# Designing a minibinder against a Brachyspira PepSY-like protein

The target was a putative beta-lactamase-inhibitor-like, PepSY-like domain-containing protein from Brachyspira, possibly just one domain of it. The site lay mostly across its strands, where aromatic side chains sat among acidic and basic ones.

Target sequence: MTNSLNLFIKITPSQLPENIRRFIASNYSKAKIVYIDKVKDQYEIKLSNGTYINFDKNGAWNYISSDDKLSENILPKTIASKIKNIMKKYNNAYVFEISKRIEFYRIRLTNSLEICIKNNGQLIIA

Starting binder, 72 residues: DRRIYRLIRRFARRYFRRYGFHLYDVRLQKDPSNGYYRALVEVADDNDNESYYIADFFYSRGELYLISMEKA

Here is the predicted structure of the unmutated complex.
Amino acid sequence: MTNSLNLFIKITPSQLPENIRRFIASNYSKAKIVYIDKVKDQYEIKLSNGTYINFDKNGAWNYISSDDKLSENILPKTIASKIKNIMKKYNNAYVFEISKRIEFYRIRLTNSLEICIKNNGQLIIA
Amino acid sequence: DRRIYRLIRRFARRYFRRYGFHLYDVRLQKDPSNGYYRALVEVADDNDNESYYIADFFYSRGELYLISMEKA
């Protein structure tokens, strides 16, 4: 068989690492997996609600984006609380993209604001 | 807009992972139109050594083509 059958070698949801399956089941129980894209030891998953999630080699997410509002609840509680307080200043803006770095989170809002916040909750001034 | 951004992000993630990099960010720069797109791409290796690339793409008929990928 040649590469003409690569459509049939795509990873199914049951082939995902268990911790990735649990994350999706816990945080996105009403959404279905649209596709799984694996490159070496990394995964990208698109959900039916317009959410895209990237997972690293250990099954931890490091990038989430959505066509709509992203819930801050996927962030650690202290960080989520600070983001919610900051969001009170900006009517009609919401989080649509979150990136996790080793030492901080980068959070993008629909009003072009970008918030960088350390793992301990300390804001980083650009 | 967001559709082209996501295609370029997916391409960059796949491209750089094969060279041992993790994709951190993609920002589309204002493009002249007619299917040409320029992106600033931020990546890091496993030791979190960050680097930036300027990538030029052409998009036509549902296909994305890499024109160049140069370290900034």

Every structure and binding outcome here was computed, with nothing measured experimentally. Each variant was made by editing the best binder so far, called the incumbent, and was compared with it.

## The helix arginines and the first strand

R9->K + R18->D gave a large predicted loss. In the binder's helix, R9 had rested against target Y63, and R18 had made a backbone hydrogen bond with target K40. The variant could not be placed reliably on the target, so its contacts offered no explanation, and neither edit could be singled out.

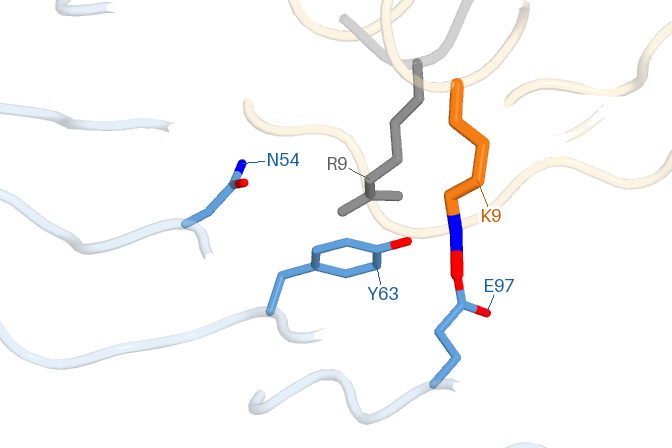
R9->K near target N54, Y63 and E97, with the old side chain gray, the new one orange and target residues blue. Throughout, dashed lines are the polar contacts of just the one model drawn; the description keeps to bonds found in a majority of the models.

R10->L was predicted to bind far worse. This helix arginine had packed against target Y35 and formed a salt bridge with target D37, whereas leucine only grazed target Y35 and E44. Binder R13 also lost its bridge to D37. That acidic patch probably needed the reach and charge of arginine.

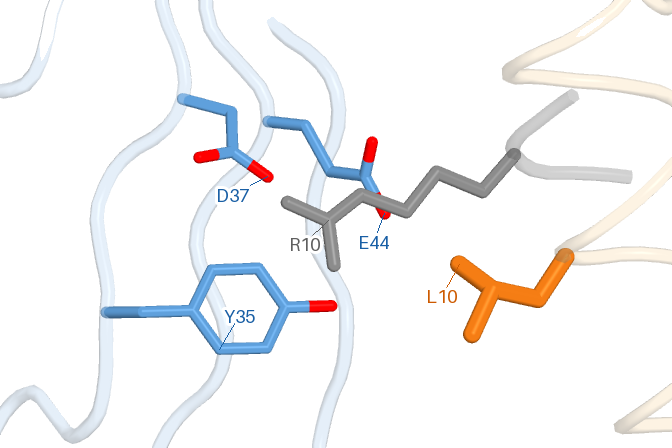
R10->L beside target Y35, D37 and E44.

With R2->L + D25->E, predicted affinity fell. Leucine, near the start of the helix, kept contact with target F96 and added T110, but gave up the hydrogen bonds to the backbone of target S66 and D67. In the first strand, binder E25 still paired with target R106 and R108 but lay near the like charge of target E114. The binder also shifted, and either edit could have been responsible.

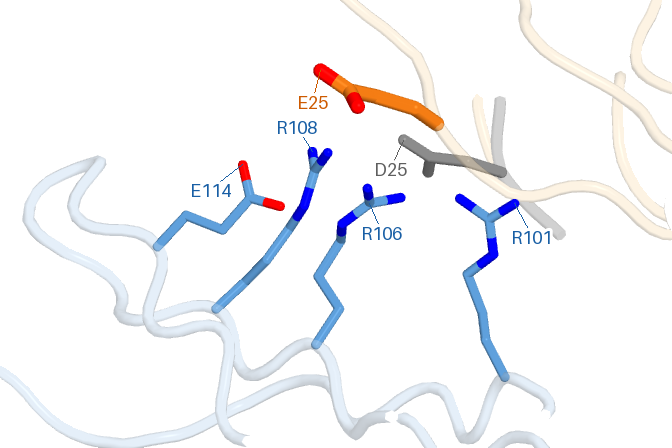
D25->E among target R101, R106, R108 and E114.

Y24->L was predicted to bind better and became the incumbent. Both side chains at this first-strand position lay against target R101, and binder R10 gained a salt bridge with target E44. Leucine may have fitted the hydrocarbon stem of R101 more comfortably, although the local contacts showed no clear reason for the gain.

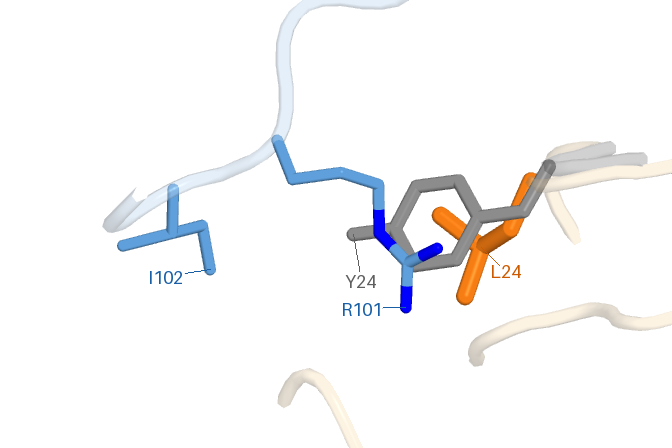
Y24->L next to target R101 and I102.

## The early helix and the loop before the first strand

R6->Q made the modelled interaction much weaker. The helix arginine had packed against target Y52, hydrogen-bonded to S65 and formed a salt bridge with D67. Glutamine instead bonded to the backbone of target S66, and the binder moved, taking its R10 off target Y35. The cost may have come from that wider rearrangement.

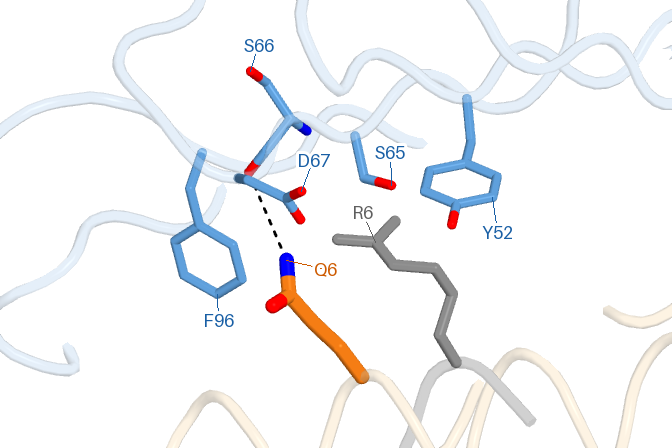
R6->Q with target Y52, S65, S66, D67 and F96.

R6->Q + L28->F gave a predicted loss. Here glutamine stayed against target Y52 and hydrogen-bonded to target Y63 and S65, though the bridge to target D67 was again absent. Binder position 28, in the first strand, made no lasting target contact before or after, so any part it played in softening the loss was presumably indirect.

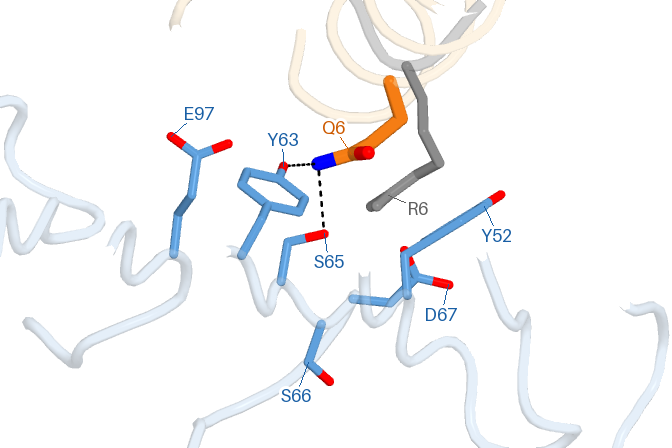
R6->Q amid target Y52, Y63, S65 and D67.

G20->D was predicted to be tolerated, with no real change, and was not kept. The loop glycine had no stable partner, while aspartate formed a salt bridge with target K40. Exposed ion pairs often barely repay the cost of shedding water, which may have applied here.

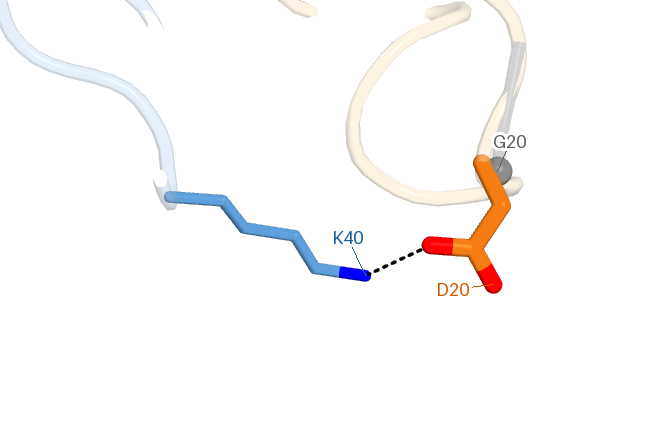
G20->D beside target K40.

## The target's basic patch and the end of the helix

L24->Y + R27->Y was predicted to be highly damaging. The first edit undid the earlier gain, still touching target R101. The second replaced a strand arginine that had bridged to target E114 despite sitting near target R106 and R108. Tyrosine lay against R108, and binder D25 traded its bridge with R108 for one with target R101. Disturbing this charge network plausibly added to the cost of the reversion, but R27->Y was never tried alone.

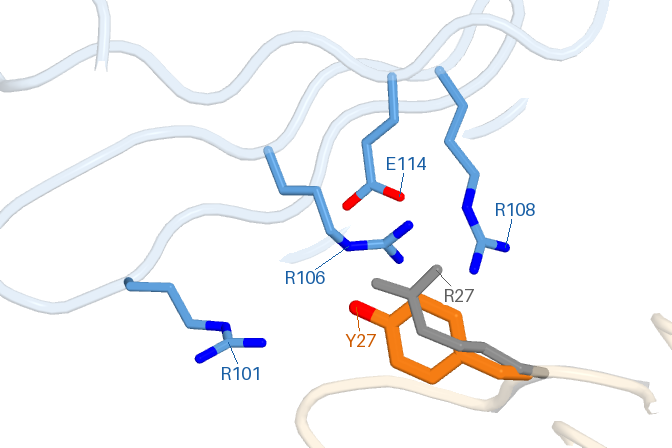
R27->Y among target R101, R106, R108 and E114.

R18->D alone was predicted to bind worse. The backbone hydrogen bond with target K40 gave way to a glancing contact. Placing an acid near that lysine was not enough to create a salt bridge, perhaps because aspartate was too short.

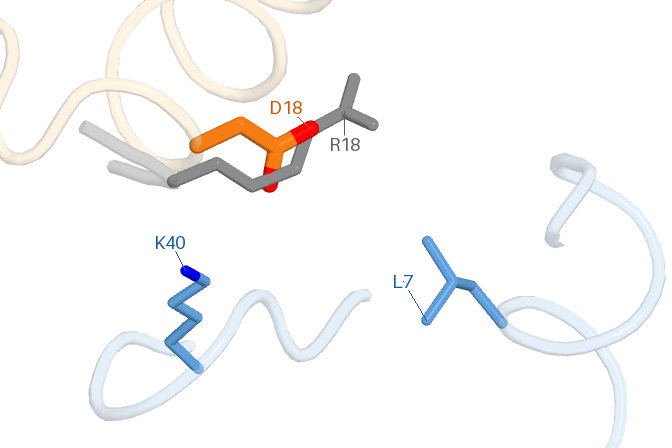
R18->D near target L7 and K40.

D25->E on its own weakened the modelled interaction. Aspartate had bridged to target R106 and R108, but glutamate held only R106 and approached target E114. Binder R18 also lost its bond with target K40. Since the charge was unchanged, the extra methylene probably put the carboxylate in a poorer position.

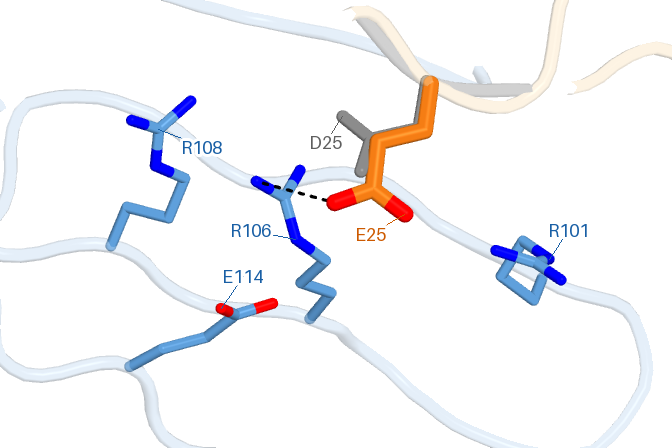
D25->E with target R101, R106, R108 and E114.

## Along the helix face

R6->F gave a predicted loss. The ring settled against target S65 and F96, giving up arginine's contact with target Y52 and its polar bonds. The binder shifted, and its R10 left target Y35 and E44. Hydrophobic bulk seemed a poor substitute among these hydroxyl groups.

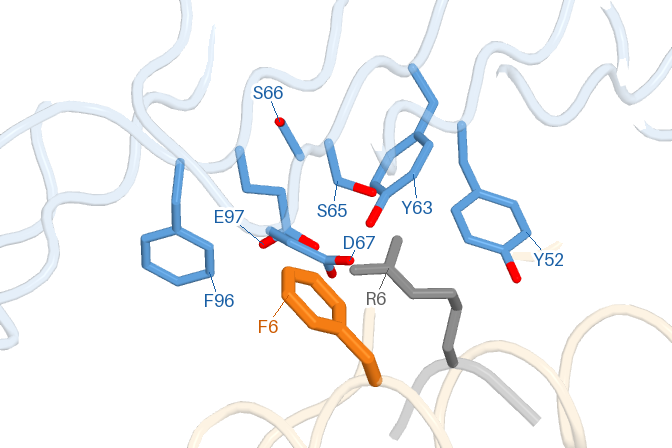
R6->F near target Y52, S65, D67 and F96.

With R6->Q + R17->A, predicted affinity rose, and both edits joined L24 in the incumbent. Glutamine lacked the bridge to target D67 but packed against Y52 and hydrogen-bonded to Y63 and S65, while binder R9 gained a hydrogen bond to target Y63. Late in the helix, R17 had touched target V39 and Q42 and bridged to D41, whereas alanine only brushed target L7, V39 and K40.

Because R6->Q alone had fared badly on the same incumbent, R17->A made the difference in this pairing. Trimming the arginine may have let the helix seat better around Q6. The contacts did not settle this, since Q6 had made the same ones alongside L28->F.

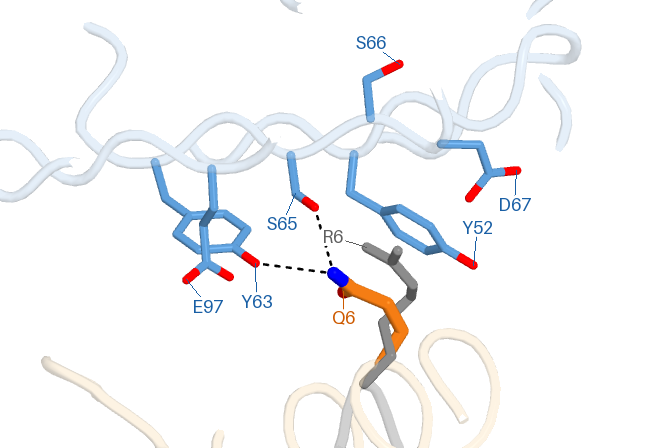
R6->Q surrounded by target Y52, Y63, S65 and D67.

## The early helix and the binder's strands

Y5->R + E63->Q left predicted affinity about level, so the incumbent stayed. The helix tyrosine had packed against and hydrogen-bonded to target E97. Arginine made a salt bridge there but came near target R108, so attraction and repulsion may have cancelled. Binder position 63, in the fourth strand, had no consistent target contact either way.

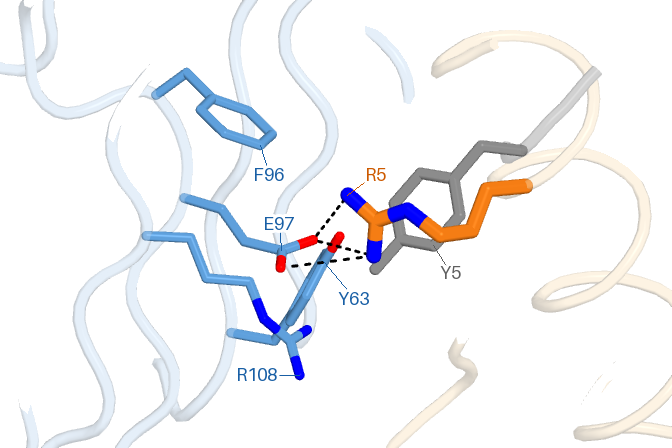
Y5->R near target Y63, F96, E97 and R108.

Q6->D + V26->F was predicted to bind far worse. Aspartate still touched target Y52 but lost the hydrogen bonds to target Y63 and S65 and sat near the acidic target D67. Binder position 26, in the first strand, went from grazing target R108 to making a backbone hydrogen bond with it, and the binder moved. Charge repulsion, added bulk or both could have caused the loss.

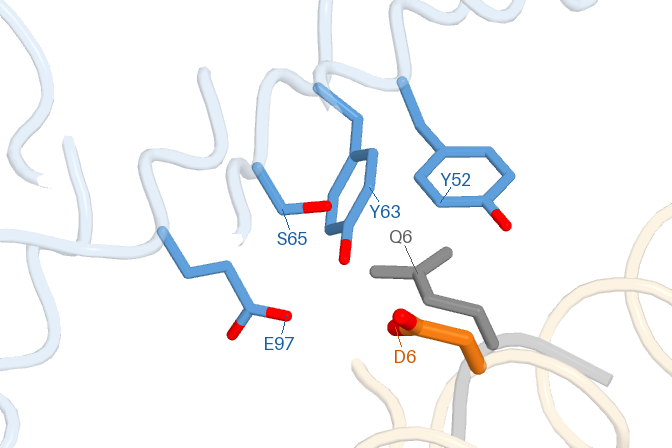
Q6->D with target Y52, Y63, S65 and E97.

I4->V + Y5->R was predicted to be tolerated without a gain and was not carried forward. Neither residue at helix position 4 engaged the target steadily. Binder R5 again replaced the hydrogen bond to target E97 with a salt bridge close to target R108, while binder R9 lost its hydrogen bond to target Y63.

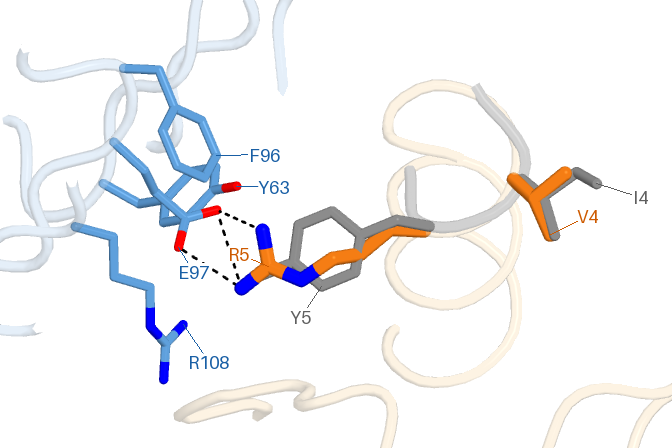
I4->V + Y5->R with target Y63, F96, E97 and R108.

Y5->R + H22->Q left the modelled interaction essentially unchanged, and the incumbent stood. Binder R5 made the same trade, and R9 again lost its bond to target Y63. In the first strand, histidine had skimmed target Q42, and glutamine skimmed Q42 and N62, probably too lightly to matter.

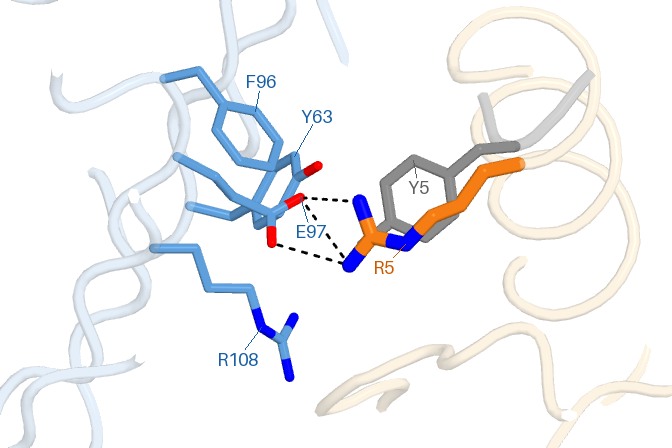
Y5->R beside target Y63, F96, E97 and R108.

## What the target wanted from a binder

The best design carried R6->Q + R17->A + Y24->L. It was predicted to bind far better than the start, and its interface was modelled with confidence.

Final sequence: DRRIYQLIRRFARRYFARYGFHLLDVRLQKDPSNGYYRALVEVADDNDNESYYIADFFYSRGELYLISMEKA

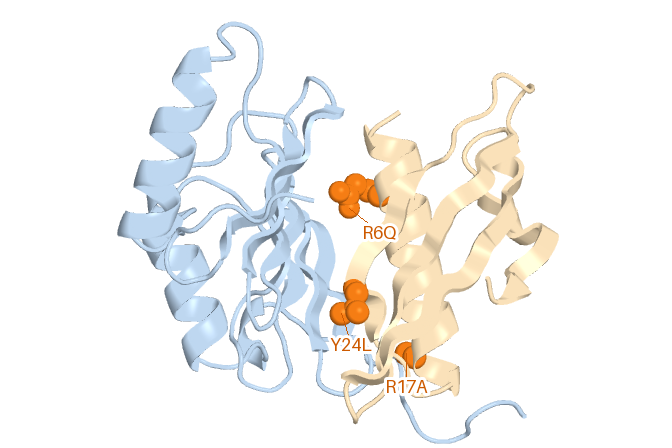
The final complex, with the target pale blue, the binder pale orange and the changed side chains Q6, A17 and L24 as orange spheres.

The predictions favored an arginine-rich helix over the target's acidic and aromatic surface. Binder R10, R13 and R14 met target D37 and E44, R9 met target Y63, R18 lay against target F8, and R2 held the backbone of target S66 and D67. Position 6 did best with a long hydrogen-bonding side chain, though glutamine beat arginine only alongside alanine at 17. Position 5 accepted tyrosine or arginine opposite target E97.

On the strands, the predictions favored leucine at 24 against target R101, the short acid D25 against target R106 and R108, and probably R27 opposite target E114. Binder E42 and E50 also paired with the basic patch but were never varied.

They argued against leucine at 10, phenylalanine at 6, aspartate at 18 and a longer acid at 25, and less certainly against aspartate at 6. New salt bridges from positions 5 and 20 brought no predicted gain.